Binder design against the putative tail component

Target sequence: MSTKINLDEEIKKILDEYELEVIDDMNKAAFDTAKLGVKELKEKSPRSKRAQGGAYAKSWGYTRQKMPFGYTSYVIRNRKHYQLTHLLENGHLIKNQYGSYGRTKPIPHIKPVEIIVQEHFLEDLIKRLK

Starting binder sequence: DDDDDKEDKRAKKVVEILKNISDKYIEKLAEKLKDKDPEVVIKKLENNEDEIKEKVIEMVRKAYSSPEGVFMIIIEFLKLIKKILMKDN

Here is the predicted structure of the unmutated complex.
């Protein structure tokens, strides 16, 4: 009787304590990954005239977003020049009042960083939860 | 094609994370309960092994493709293990 009750209470305590450790590790991995993502975007973003001479590349940052269970998600965004992202990543038509004259060259930077970030999060979490 | 290979690689990493969580639970319980009856914990996990495997597969299929999905998988797994270990039988 008392041994069973004591065992259940000790098991619950261990489970609850480890759950908090896991959530803390996930938040740390998410933060480290967001910092890496911003760094990689600043490095991989174009700095040409199409990209405002480097202003686009410098405009990356993150915003914290609270999630259920005490998890904090990080949203990476280009604060001042977000309108350029699609045009730079995928290219766009070159047009004036006389017609279309071809397409600008794509400069991939979002997709490569997305892959880096996704892999980093899982590897960082694996390392933390060993 | 290339995306499919990376999706499989991420799924394996998520399963590895869940395995590490389960192993850590077992380690912490064994360390804490070594002078008590840890066989109860081991039997509860063994008696529910098929349910655990089935739920893990389902969880991984639904949500592993994003960081938010991975977070939710881990939370659901923690809840599943807690439920099994706190279950009367």

Every structure and every effect on binding described here comes from computation, not measurement.

Round 1. The mutation is R10Y, in the binder's first helix, where the arginine hydrogen-bonds to target Q118 and rests against L122. It is predicted to leave binding about the same, so the starting design remains the best design so far. The tyrosine keeps the L122 contact without the hydrogen bond, which suggests that this bond is dispensable.

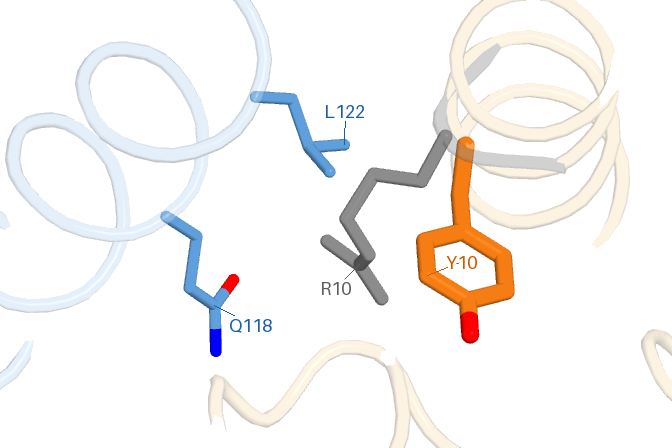
R10Y beside target Q118 and L122, with the old side chain in gray, the new one in orange and target residues in blue. Only one of the repeated predictions is pictured each time, with dashes for its possible hydrogen bonds; the description keeps to bonds found in a majority of the models.

Round 2. K32V, L33M and K82W are made together. Binder K32 touches target I14, and L33, in the following loop, touches L7 and I11. K82, in the third helix, lies against target L15 and forms salt bridges with D16 and E19. The variant comes out behind in the prediction and is dropped. The valine still reaches I14, but the methionine finds no stable partner and the tryptophan keeps only L15. Losing either the nonpolar contacts or the charge pairing could explain the result.

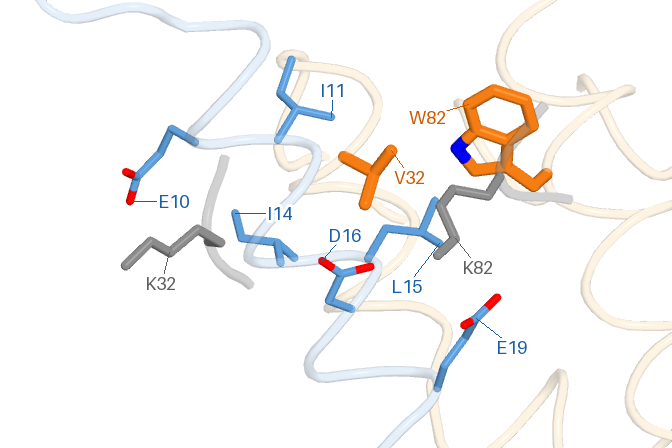
K82W and K32V with target E10, I11, I14, L15, D16 and E19.

Round 3. I17E, Y25R and K28L all lie in the first helix. Binder I17 sits against target L122, L125 and I126, Y25 against L15 and Y18, and K28 against Y18 while pairing with E21. The set is predicted to weaken binding greatly, and no reliable bound arrangement emerges. Placing charges against two nonpolar patches is a plausible cause, though the mutations are not separated.

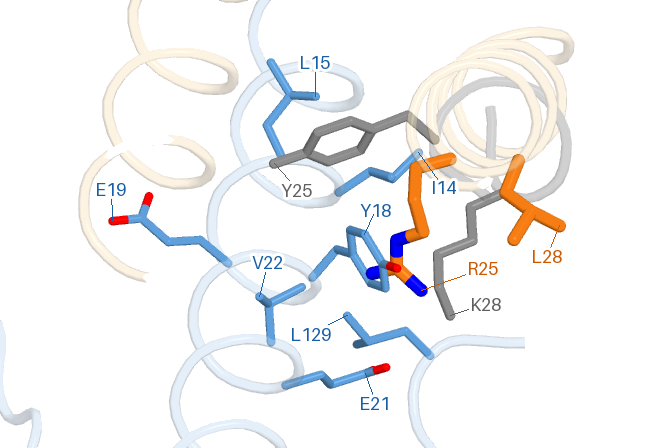
Y25R and K28L, laid onto the earlier design's pose, near target L15, Y18 and E21.

Round 4. This round combines I17A, N20H and K28L. Binder I17 covers target L122, L125 and I126, N20 only grazes Y18, I126, L129 and K130, and K28 meets Y18 and E21. The combination is computed to be unfavorable. The histidine contacts L129 and K130 and hydrogen-bonds to their backbone, and the leucine touches I14 and Y18. However, the small alanine leaves the leucine-rich patch largely uncovered and the E21 salt bridge is gone, losses that may outweigh the gains.

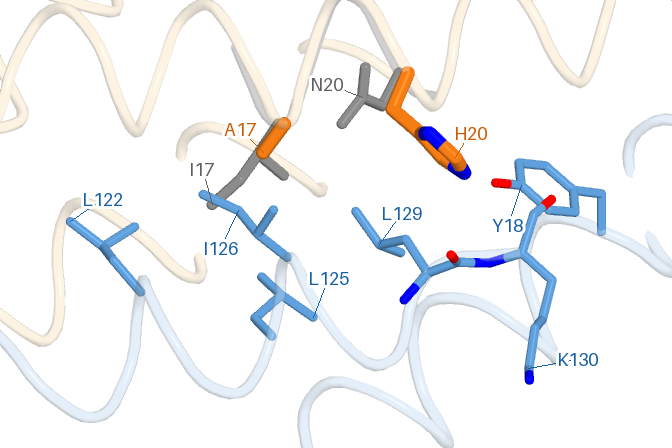
N20H and I17A with target Y18, L122, L125, I126, L129 and K130.

Round 5. The mutations are E16D, Y25H and P67A. Binder E16 touches target I126, Y25 touches L15 and Y18, and P67, in the third helix, touches F121. The variant falls far behind in the prediction, with no dependable placement on the target. All three side chains shrink, and histidine is more polar than tyrosine, so poorer cover of nonpolar surface may be responsible.

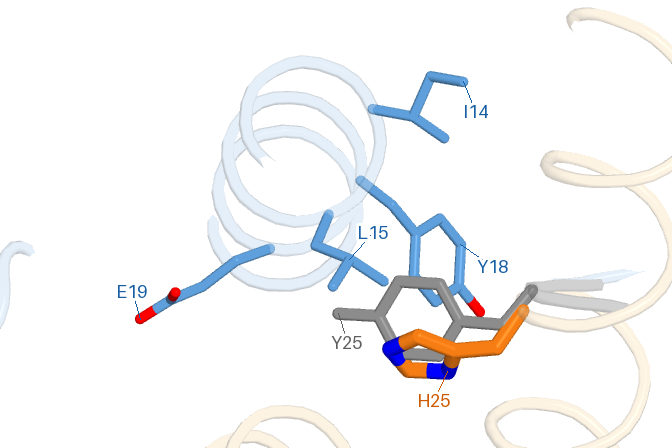
Y25H with target I14, L15, Y18 and E19.

Round 6. K24A and K28R replace two binder lysines that flank target Y18, the second also paired with E21, while E68M replaces a glutamate hydrogen-bonded to target S73. Together they are predicted to be harmless but no improvement, and they are not kept. Alanine and arginine both still touch Y18, the arginine preserves the salt bridge, and the methionine settles against target Y71. Conserving the main interactions probably explains the tolerance.

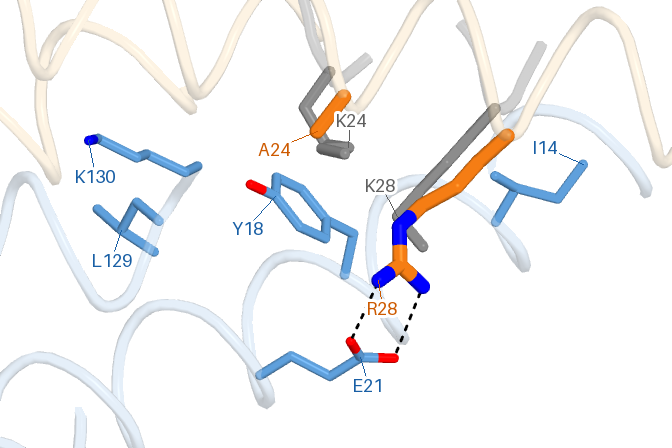
K28R and K24A near target I14, Y18 and E21.

Round 7. E16L, L29M and K82W are tested as a group. Binder E16 contacts target I126, L29 contacts I11 and I14, and K82 contacts L15 and the acidic D16 and E19. The group is predicted to be very harmful, and the bound geometry becomes uncertain. Tryptophan cannot replace the lysine's salt bridges, a possible liability shared with round 2, but the other mutations may also contribute.

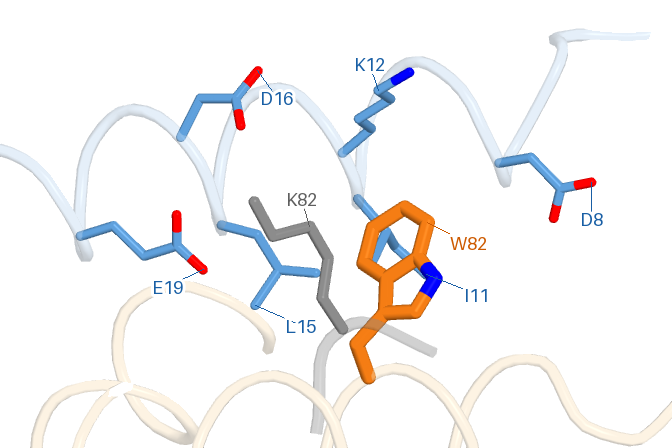
K82W with target K12, L15, D16 and E19.

Round 8. I75T alters a third-helix isoleucine that touches target I23 and the loop residue F69. The prediction is essentially level, and the mutation is not adopted. The smaller, more polar threonine makes no lasting contact with the target, so the isoleucine's contacts appear to add little.

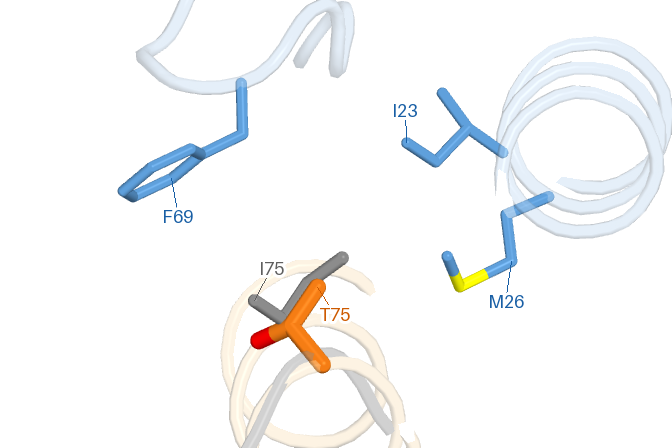
I75T with target I23, M26 and F69.

Round 9. Three binder lysines change in K13F, K44Q and K82E. K13 lies along target L122 and I126 and pairs with E123, K44 in the second helix has no regular target partner, and K82 pairs with D16 and E19 beside L15. Binding is predicted to weaken sharply, and no trustworthy complex is obtained. A likely reason is electrostatic: phenylalanine cannot pair with E123, and glutamate would face two like charges.

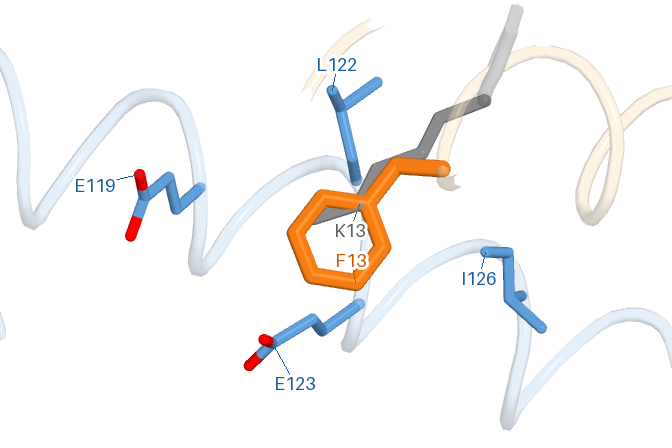
K13F with target E119, L122, E123 and I126.

Round 10. The mutations are K24N, I74H and L78F. Binder K24 touches target Y18, while in the third helix I74 touches M26 and L78 touches E19 and V22. This variant comes out far behind in the prediction and has no well-defined binding mode. A polar ring against methionine, or a bulkier residue between the helices, could disturb the fit, but neither is tested alone.

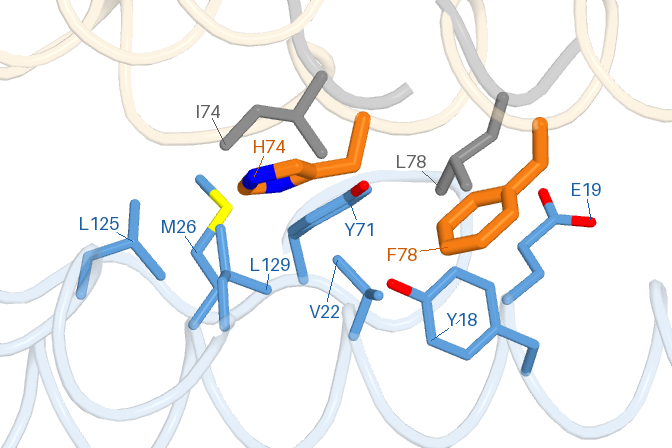
L78F and I74H near target E19, V22, M26 and Y71.

Round 11. K32W replaces the lysine that leans on target I14 from the end of the binder's first helix. This single mutation is computed to be strongly unfavorable, and the binder can no longer be placed with confidence. The large, rigid ring may not fit where a flexible chain does, or the charge may matter near acidic target E10. The contacts do not settle which.

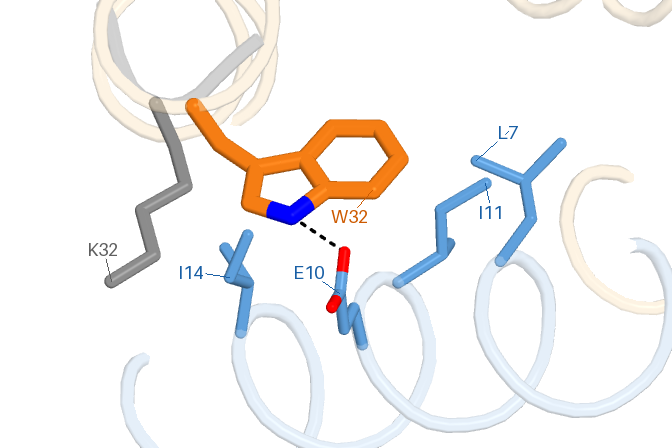
K32W with target L7, E10, I11 and I14.

Round 12. N20Q, K32E and L85R come together. Binder N20 brushes target Y18 and the end of the target chain, K32 touches I14, and L85 touches L15. The trio is predicted to be very harmful, leaving no credible bound structure. Glutamate adds negative charge beside an acidic target helix, and arginine puts a charge against a leucine. Either could be at fault.

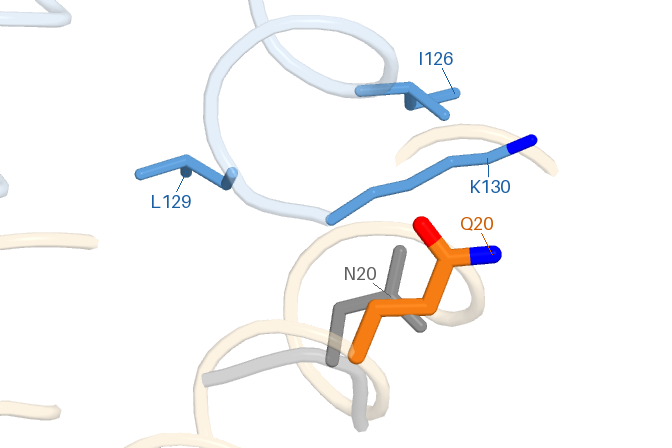
N20Q, laid onto the earlier design's pose, with target I126, L129 and K130.

Round 13. M86L changes a methionine late in the third helix that touches target D8, I11, K12 and L15. It makes no appreciable difference to predicted binding, so the starting design is still the best design so far. The leucine retains I11, K12 and L15 and gives up D8, suggesting that either nonpolar side chain serves here.

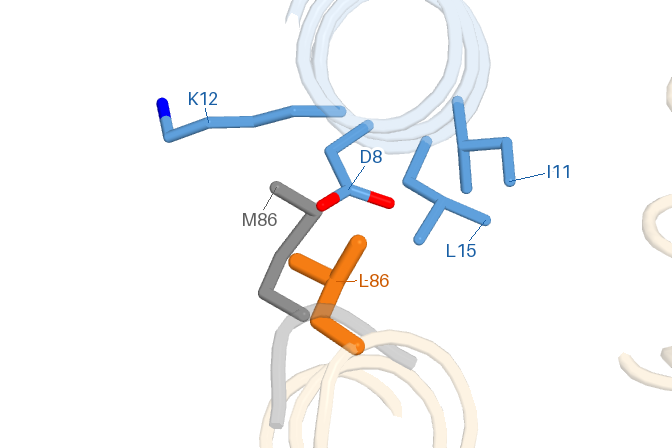
M86L with target D8, I11, K12 and L15.

Round 14. Y25F removes the hydroxyl from the binder tyrosine lying against target L15 and Y18. It is predicted to strengthen binding and becomes the best design so far. The phenylalanine keeps those partners and adds I14. Nearby, binder L33 also reaches I14 and K32 gains a salt bridge with target E17, although binder L78, L85 and M86 lose some contact. A wholly nonpolar ring probably suits this patch better, consistent with the poor predictions for the variants carrying arginine or histidine here.

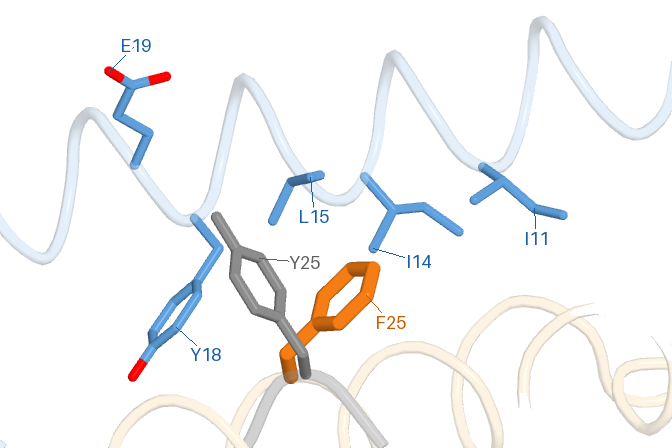
Y25F with target I11, I14, L15, Y18 and E19.

Round 15. I75R, made on the Y25F design, replaces the isoleucine touching target I23 and F69. The effect is computed to be neutral, and the mutation is set aside. The arginine keeps F69 but not I23. As with threonine, the position seems forgiving, even of a charge.

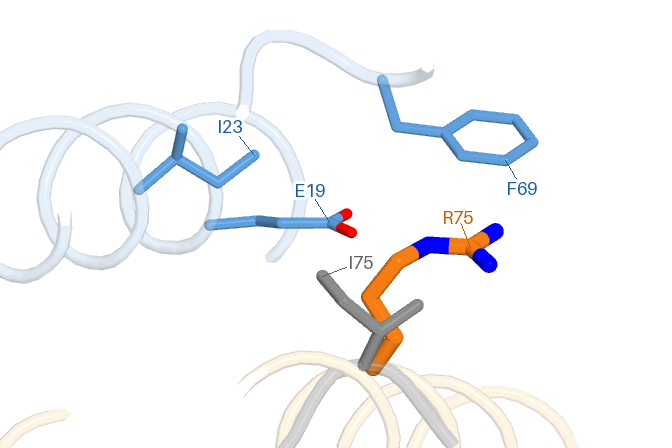
I75R with target E19, I23 and F69.

Round 16. K79S shortens a third-helix lysine that rests on target F69. The variant comes out even with the best design so far in the prediction and is not carried forward. The serine has no persistent target contact, a further hint that individual contacts with this loop matter little.

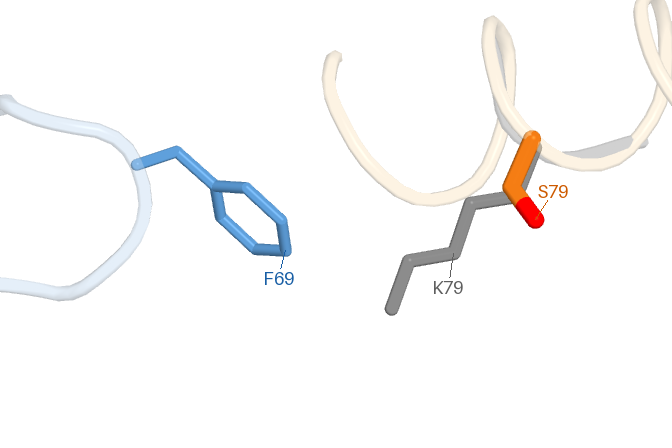
K79S with target F69.

Round 17. The mutations are E16M, L29R and I75V. Binder E16 touches target I126, L29 touches I11 and I14, and I75 touches I23 and F69. They are predicted to weaken binding severely. The methionine keeps I126 and the valine keeps F69, but the arginine only skims I11. Binder I21 also loses Y18, F25 loses I14, and K28 loses its E21 salt bridge. Since position 75 tolerates larger changes, a charge at the nonpolar position 29 is the leading suspect, though it is not isolated.

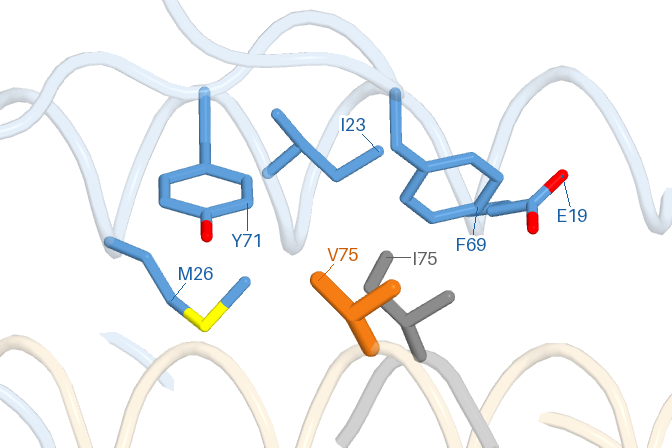
I75V near target I23, M26 and F69.

Round 18. R10Y, S65K and P67Q are added to the Y25F design. There, binder R10 touches target L122, the loop residue S65 hydrogen-bonds to Q118, and P67 touches F121. The set is predicted to be helpful and is kept. The tyrosine lies against Q118 and L122, the lysine bonds to Q118 through its own backbone, and the glutamine maintains the F121 contact. Binder N20 gains a hydrogen bond to the backbone of target I126 and a contact with L129. The binder may sit more snugly along this helix, but no one mutation earns the credit, and R10Y alone was neutral in the starting design.

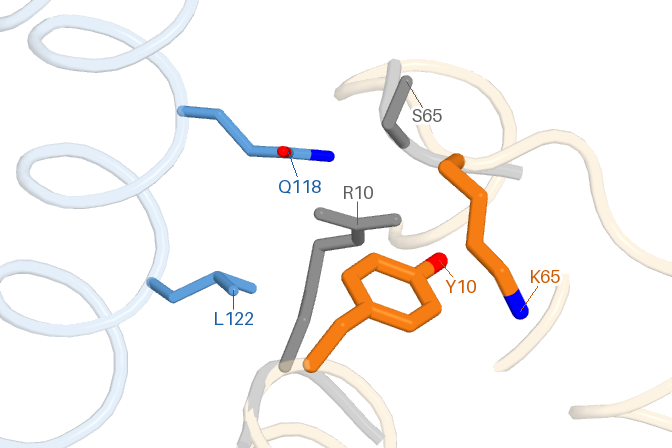
R10Y and S65K with target Q118 and L122.

The best design overall carries R10Y, Y25F, S65K and P67Q. It comes out far ahead of the start in the prediction, with a confidently modelled interface.

Final binder sequence: DDDDDKEDKYAKKVVEILKNISDKFIEKLAEKLKDKDPEVVIKKLENNEDEIKEKVIEMVRKAYKSQEGVFMIIIEFLKLIKKILMKDN

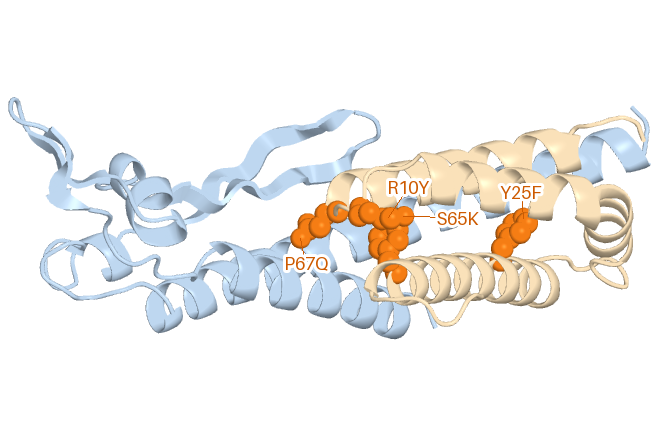
The whole final complex, with the target in pale blue, the binder in pale orange and side chains that differ from the start as orange spheres.

The predictions favor a binder that covers two nonpolar stretches of this target. Along target I11, I14, L15 and Y18, the clearest preference is phenylalanine over tyrosine at binder position 25, with leucines at 29 and 33 alongside. Along target F121, L122, L125 and I126, the best design uses I17 and V70, with Y10, K65 and Q67 supported only as a set. Binder I74 and F71 cover target M26 in between.

Around these patches, the predictions favor long, positive side chains facing the target's acids: binder K13 with E119 and E123, lysine or arginine at 28 with E21, K32 with E17, and K82 with D16 and E19. Binder positions 75 and 79 appear permissive, and 86 accepts leucine as well as methionine.

Tryptophan at binder position 32 is the one mutation predicted to be very harmful by itself. The predictions also argue against charged residues at 17, 25 or 29, alanine at 17, and removing or reversing the charge at 82, although those warnings rest on mutations tested in combination.